# A helical minibinder against a DUF3567 domain, edit by edit

Let's begin with the surface our binder covers. The target is a DUF3567 domain-containing protein from unclassified Betaproteobacteria. It offers strands near its amino terminus, an alanine-rich helix, and a loop that leads through a proline into another helix. Against this surface sits a helical minibinder of 81 residues.

Target sequence: MNVMYNSENYYVVEFLPGRRGIELVDKTMGRAGFLEGAVELKFRASMADLAAGEPSVESVDEFLGHYDALLTNSVAFH

Starting binder: SKDEKLLKQFEKFAKKFKGENDADLQIFDVFYHGLSFEFKEEFLKKFKEFLEKVEDEEVKEKLKKIYDALALEHRRARSRQ

The predicted pose of the binder on its target:
């Protein structure tokens, strides 16, 4: 399990070598989703593009917010 | 290439990095995970060179923790190749 990003608002983790896929957690809403397949590939490509273009916590969190509709699992986050 | 653009963008980010906002420490992870595997070692080398030049000891210690975590992750990933 590798932590890819951990801001005040979002937590992003990958499960290599075990399971291919990304868990994205919205800490503010207490919701999580697992991104796999084509969605995972697009997410990774988009994050790389963001990093190439002056990344900040603000721009990363804004980007991650676009995935909120996919975050269907309830989690407790403090 | 995209990897080369990310490394150049990292150098620009590091030059502006002041350590005044701990939230910005997460952006080092964004750069590392945005790079293809064969560019991650070059990133870690550049990150270490930057880290060694940081004058504020509190900031340097926070950066060292991030560097150490990523270096360990990369070592583990290399052993699986």
């Amino acid at each position: 399990m590798n932590v890819m990003y951990n801001s005040e608002n979002y937590y992003v983790v990958e499960f290599l070598p075990g399971r291919r896929g990304i868990e994205l957690v919205d800490k503010t809403m207490g919701r999580a989703g697992f991104l796999e397949g084509a969605v995972e590939l697009k997410f990774r490509a988009s994050m790389a593009d963001l990093a190439a273009g002056e990344p900040s916590v603000e721009s990363v969190d804004e980007f991650l917010g676009h995935y909120d509709a996919l975050l269907t699992n309830s989690v407790a986050f403090h | 290439s995209k990897d080369e653009k990310l490394l150049k963008q990292f150098e620009k980010f590091a030059k502006k990095f002041k350590g005044e906002n701990d939230a910005d420490l997460q952006i080092f992870d964004v750069f590392y995970h945005g790079l293809s595997f064969e560019f991650k070692e070059e990133f870690l080398k550049k990150f270490k060179e930057f880290l060694e030049k940081v004058e504020d000891e509190e900031v340097k210690e926070k950066l060292k923790k991030i560097y150490d975590a990523l270096a360990l992750e990369h070592r583990r990933a290399r052993s699986r190749q």

Every structure and binding effect here is predicted by computation, and none is measured in a laboratory. At each step we edit the best design so far, which we call the parent sequence, and compare the variant with it.

## Step 1: Glu73Arg

Here we examine Glu73Arg, and predicted binding is greatly diminished. Glu73, on the binder's fourth helix, rests against target Asn2 and hydrogen-bonds to it. It also lies near target Glu14, so a positive charge might seem attractive. Yet with arginine, the binder cannot be placed reliably on the target, and we keep glutamate.

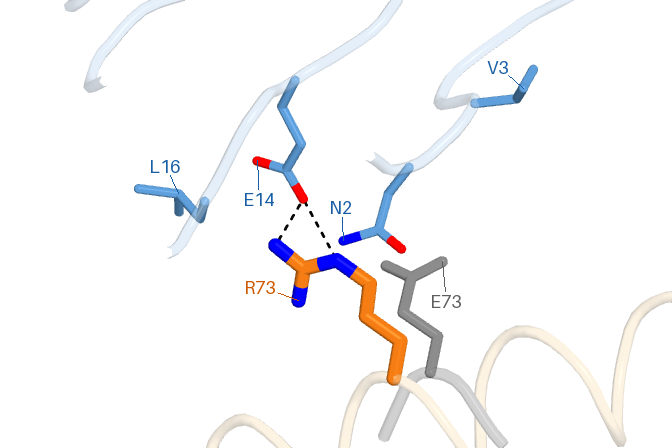
Glu73Arg near target Asn2, Val3, Glu14 and Leu16, with the old side chain in gray, the new one in orange and target residues in blue. Here and below, any dashes link polar atoms that lie close in one sampled model; the discussion ignores those that don't recur across predictions.

## Step 2: Val30Asn

As a variant of the parent sequence, Val30Asn is predicted to be a far weaker binder. Val30, on the binder's second helix, nestles against target Tyr5, Met47 and Ala51. Asparagine leaves no dependable model of the complex. The likely cost is burying a polar amide against a largely nonpolar patch. Valine stays.

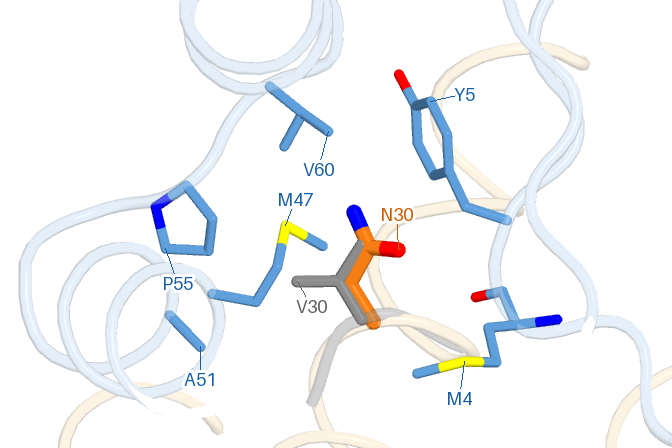
Val30Asn, laid onto the parent's pose, among target residues including Tyr5, Met47 and Ala51.

## Step 3: Glu73Asp

Carrying Glu73Asp, the binder forms a much weaker predicted interaction than the parent sequence does, and its position on the target becomes uncertain. Aspartate keeps the charge but is one carbon shorter, so perhaps it cannot reach target Asn2. Negative charge alone seems insufficient, and we set the edit aside.

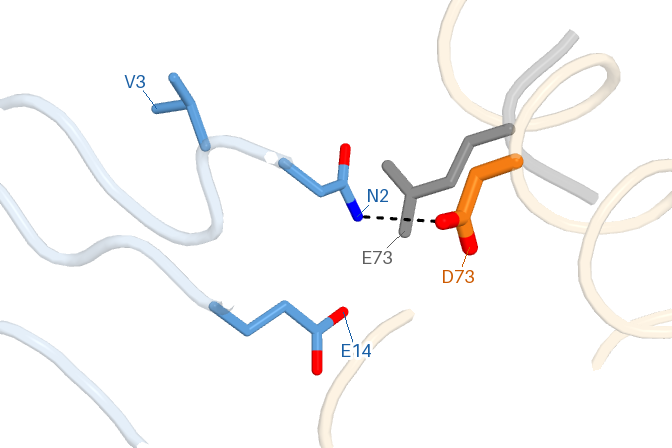
Glu73Asp beside target Asn2, Val3 and Glu14.

## Step 4: Gln9Lys

Versus the parent sequence, Gln9Lys is expected to bind far worse. Gln9, on the binder's first helix, lies against target Ala52 and Glu54, where helix gives way to loop. Lysine could in principle pair with that glutamate, but no trustworthy bound arrangement emerges, so the contacts cannot explain the loss. We retain glutamine.

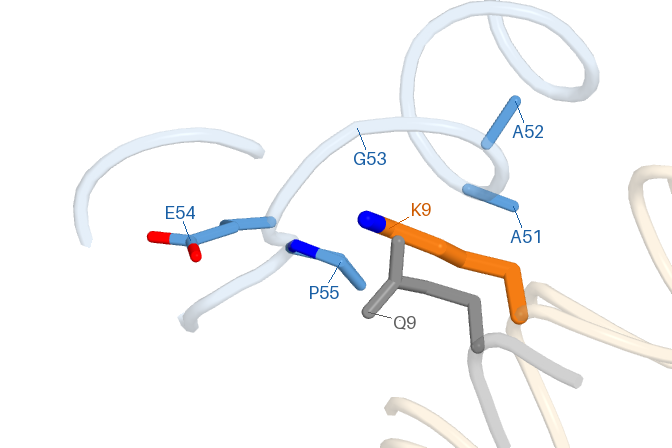
Gln9Lys beside the target stretch from Ala51 to Pro55.

## Step 5: Ile27Leu

Under Ile27Leu, interaction with the target is predicted to be favoured. From the binder's second helix, both side chains touch target Pro55, Ser56 and Val57. Leucine branches farther from the backbone and generally suits a helix better, which may help, although the unchanged contacts don't settle the reason. Leu27 joins the parent sequence.

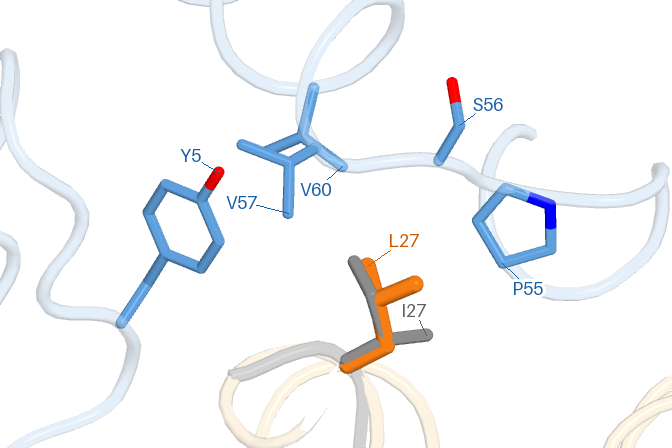
Ile27Leu with target Tyr5, Pro55, Ser56, Val57 and Val60.

## Step 6: Gln26His + Val30Trp

Now we examine Gln26His + Val30Trp, and computed binding is sharply diminished. Binder Gln26 lies against target Tyr5 and Asn6 and hydrogen-bonds to the Asn6 backbone, with binder Val30 a helical turn away. The variant has no convincing placement. Histidine may lose that bond, and tryptophan may crowd the space valine fills, but we cannot separate their effects. Neither is kept.

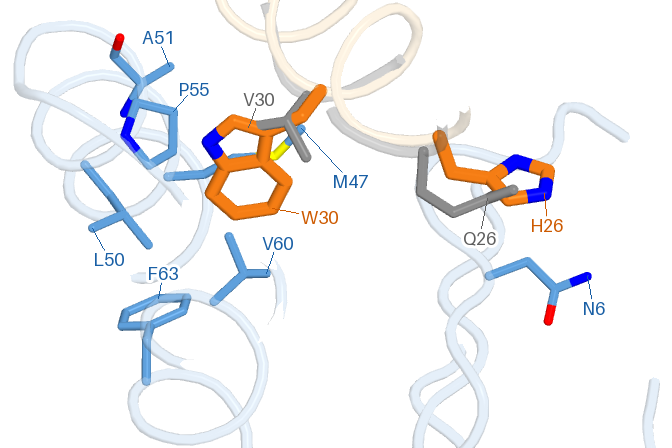
Gln26His + Val30Trp among target residues including Asn6, Met47, Ala51 and Pro55.

## Step 7: Gly34Ser

As a variant of the parent sequence, Gly34Ser is a stronger predicted binder. Glycine, on the binder's second helix, only grazes target Ala48, whereas serine sits against it. Binder Leu6 also picks up Ala48, while binder Val30 lets go of target Ala51. Serine plausibly fills a small gap and makes the helix less flexible. We carry it forward.

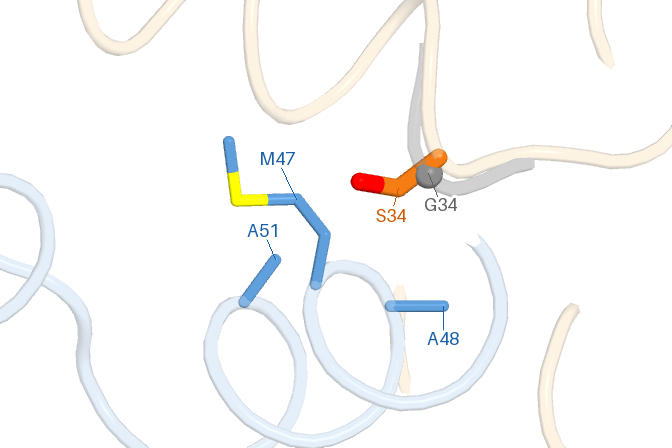
Gly34Ser beside target Met47, Ala48 and Ala51.

## Step 8: Arg80Gln

With Arg80Gln, the modelled interaction is far weaker than that of the parent sequence. Arg80, on the binder's fourth helix, leans on Pro17 in a target loop, and so does glutamine. A positive charge is gone, but the contacts offer no explanation for so large a drop. The parent sequence stands.

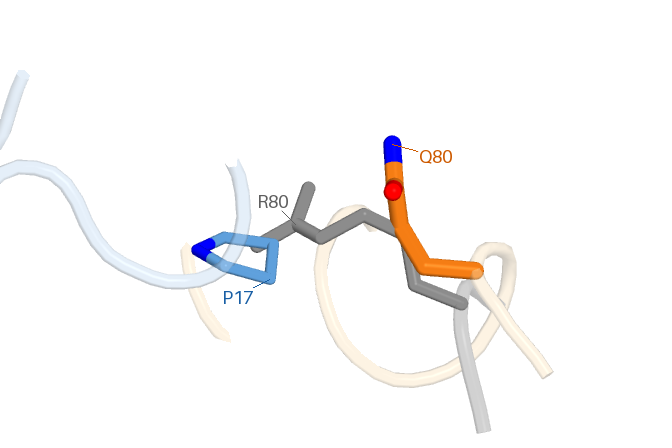
Arg80Gln beside target Pro17.

## Step 9: Leu27Ser + Glu73Ile

Versus the parent sequence, Leu27Ser + Glu73Ile is predicted to bind much worse, and we lose any clear picture of the complex. Serine removes most of the nonpolar bulk that meets target Pro55 through Val57, while isoleucine's side chain cannot hydrogen-bond to target Asn2. Either or both could be responsible, and we take neither.

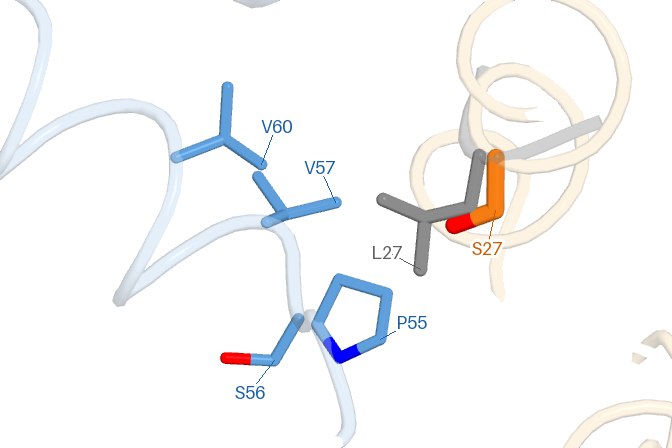
Leu27Ser, laid onto the parent's pose, with target Pro55, Ser56, Val57 and Val60.

## Step 10: Glu73Lys

Under Glu73Lys, interaction is expected to be strongly disfavoured, again with no settled placement. Arginine, aspartate and lysine have now each fared badly alone at this binder position. We can infer that glutamate's combination of reach and chemistry suits target Asn2, despite the like charge on target Glu14. Glu73 remains.

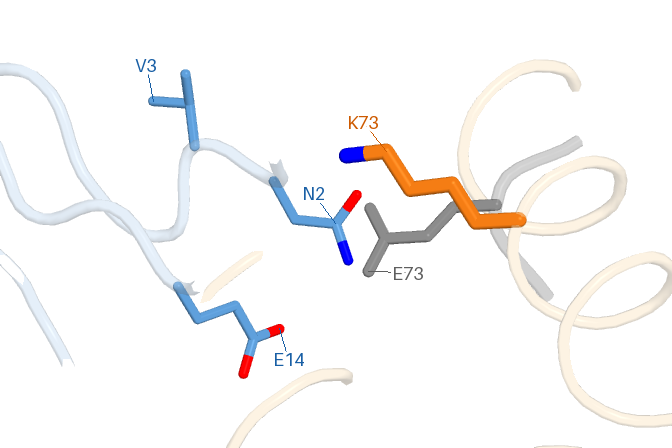
Glu73Lys near target Asn2, Val3 and Glu14.

## Step 11: Leu6Ile

Here we examine Leu6Ile, and predicted binding is enhanced. On the binder's first helix, isoleucine covers target Ala48, Ala51 and Ala52, just as leucine does. The differences lie elsewhere: binder Gln9 gains a hydrogen bond to the backbone of target Glu54, and binder Ser34 bonds to the backbone of target Met47, while binder Phe31 loses target Ala51. The new branching may seat the helices a little differently. Ile6 goes forward.

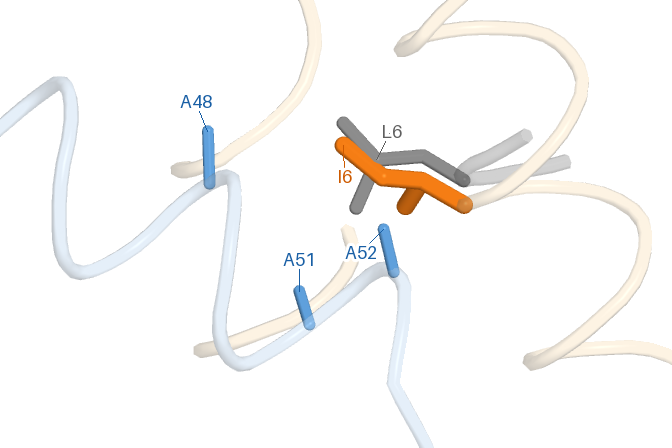
Leu6Ile beside target Ala48, Ala51 and Ala52.

## Step 12: Asp29Asn + Arg80Ala

As a variant of the parent sequence, Asp29Asn + Arg80Ala is computed to be a stronger binder. Position 29, on the binder's second helix, only brushes target Val3 and Met4 before and after losing its charge. Binder Ala80 still meets target Pro17, and binder Ala23 gains contact with target Val57. Neither edit can take the credit alone, and given glutamine's result, removing arginine is no general recipe. Both edits enter the parent sequence.

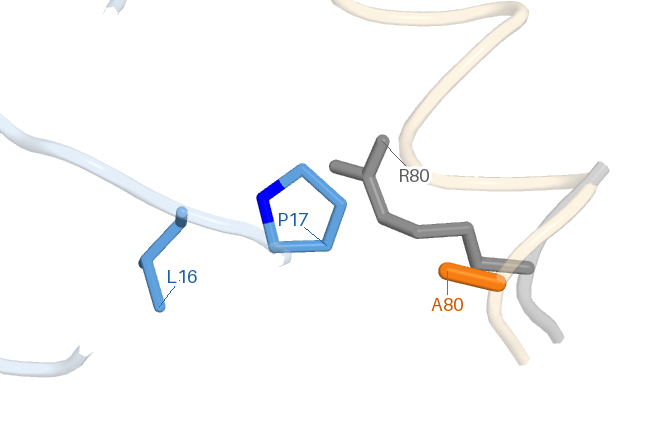
Arg80Ala beside target Pro17.

## Step 13: Arg76Lys

Carrying Arg76Lys, the binder forms a predicted interaction that roughly matches that of the parent sequence. From the binder's fourth helix, either side chain hardly reaches target Pro17. Exchanging one positive residue for another at the rim presumably disturbs little. We stay with arginine.

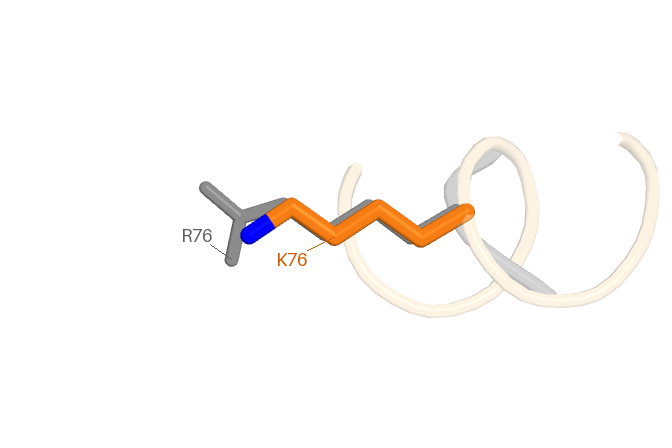
Arg76Lys, with no target residue close enough to be drawn.

## Step 14: Gln9Lys

Versus the present parent sequence, Gln9Lys is predicted to bind about equally well. Lysine keeps target Ala52 and touches Gly53, giving up glutamine's packing and backbone hydrogen bond with target Glu54. Binder Lys16 also loses its salt bridge to that residue. Recall how costly this edit looks in step 4: the edits adopted since may let the interface absorb it. With no gain, Gln9 stays.

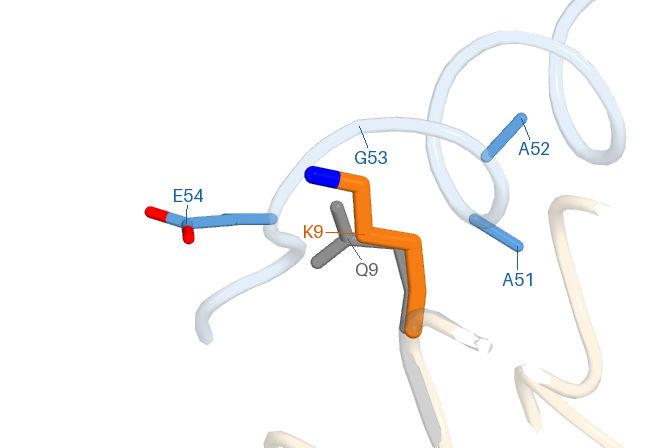
Gln9Lys with target Ala51, Ala52, Gly53 and Glu54.

## Step 15: Lys2Met + Lys5Arg

Under Lys2Met + Lys5Arg, the modelled interaction is essentially unaffected. On the binder's first helix, Lys2 touches target Ala48 and forms a salt bridge with target Asp49, whereas methionine simply lies against both. Binder position 5 skims target Ala52 either way. Packing may make up for the lost charge pair, though neither edit is tested alone. Neither is adopted.

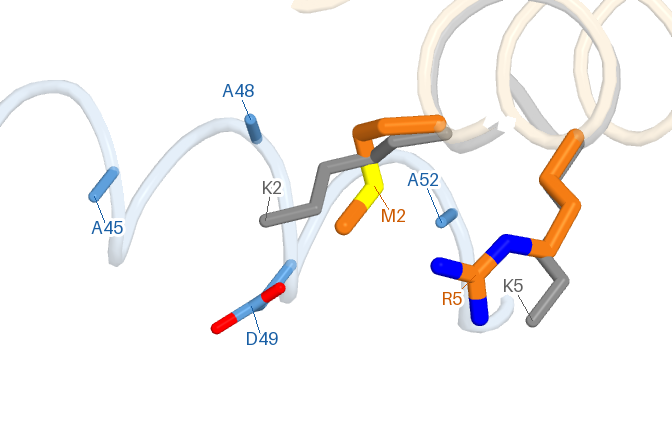
Lys2Met + Lys5Arg near target Ala45, Ala48, Asp49 and Ala52.

## Step 16: Asn29Phe

Here we examine Asn29Phe, and predicted binding is about unchanged. Despite its large ring, phenylalanine makes only the same glancing contact with target Val3 and Met4 as asparagine. Nonpolar bulk probably helps little where it finds no surface to cover. We keep Asn29.

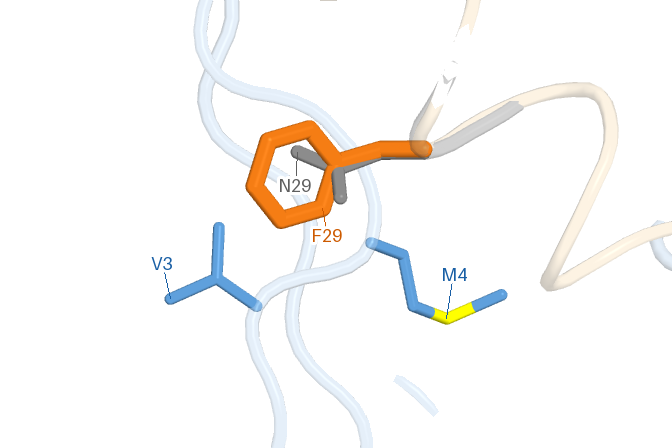
Asn29Phe near target Val3 and Met4.

## The design with Leu6Ile + Ile27Leu + Asp29Asn + Gly34Ser + Arg80Ala

The best design of the series is the one from step 12. It is predicted to bind far better than the start, and its interface is modelled with confidence.

Final sequence: SKDEKILKQFEKFAKKFKGENDADLQLFNVFYHSLSFEFKEEFLKKFKEFLEKVEDEEVKEKLKKIYDALALEHRRARSAQ

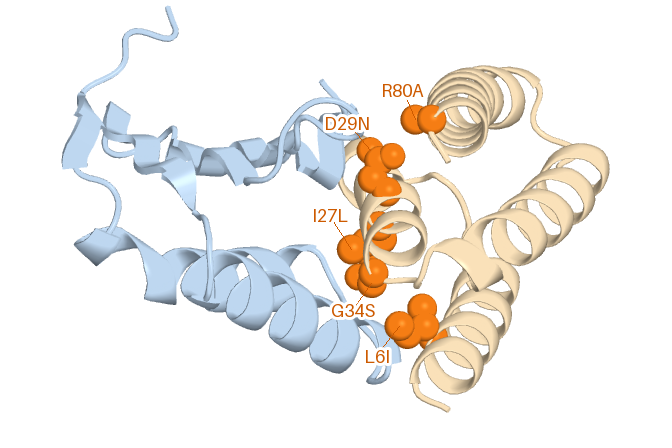
The whole final complex, with the target in pale blue, the binder in pale orange and the side chains that differ from the start as orange spheres.

So what does this target want? Along the binder's second helix, the predictions favour moderately sized nonpolar side chains: leucine at 27 against target Pro55 through Val57, and valine at 30 against target Tyr5 and Met47. Beside them, binder Gln26 and the small Ser34 hydrogen-bond to the target's backbone. Binder Phe31 and His33 cover target Pro55 and Met4, though no alternatives are tested there.

On the binder's first helix, the predictions favour isoleucine at 6 over the target's alanines. Binder Gln9 and Lys16 engage target Glu54, but those contacts appear dispensable in the best design. On the fourth helix, glutamate is preferred at 73, facing target Asn2, and alanine serves at 80, at least alongside Asn29.

The predictions argue against shortening Glu73 or reversing its charge, against asparagine at 30, and against glutamine at 80. They also disfavour the pairs Gln26His + Val30Trp and Leu27Ser + Glu73Ile. Above all, they favour a close fit of modest side chains, and give us no reason to add a positive charge merely because a target glutamate lies nearby.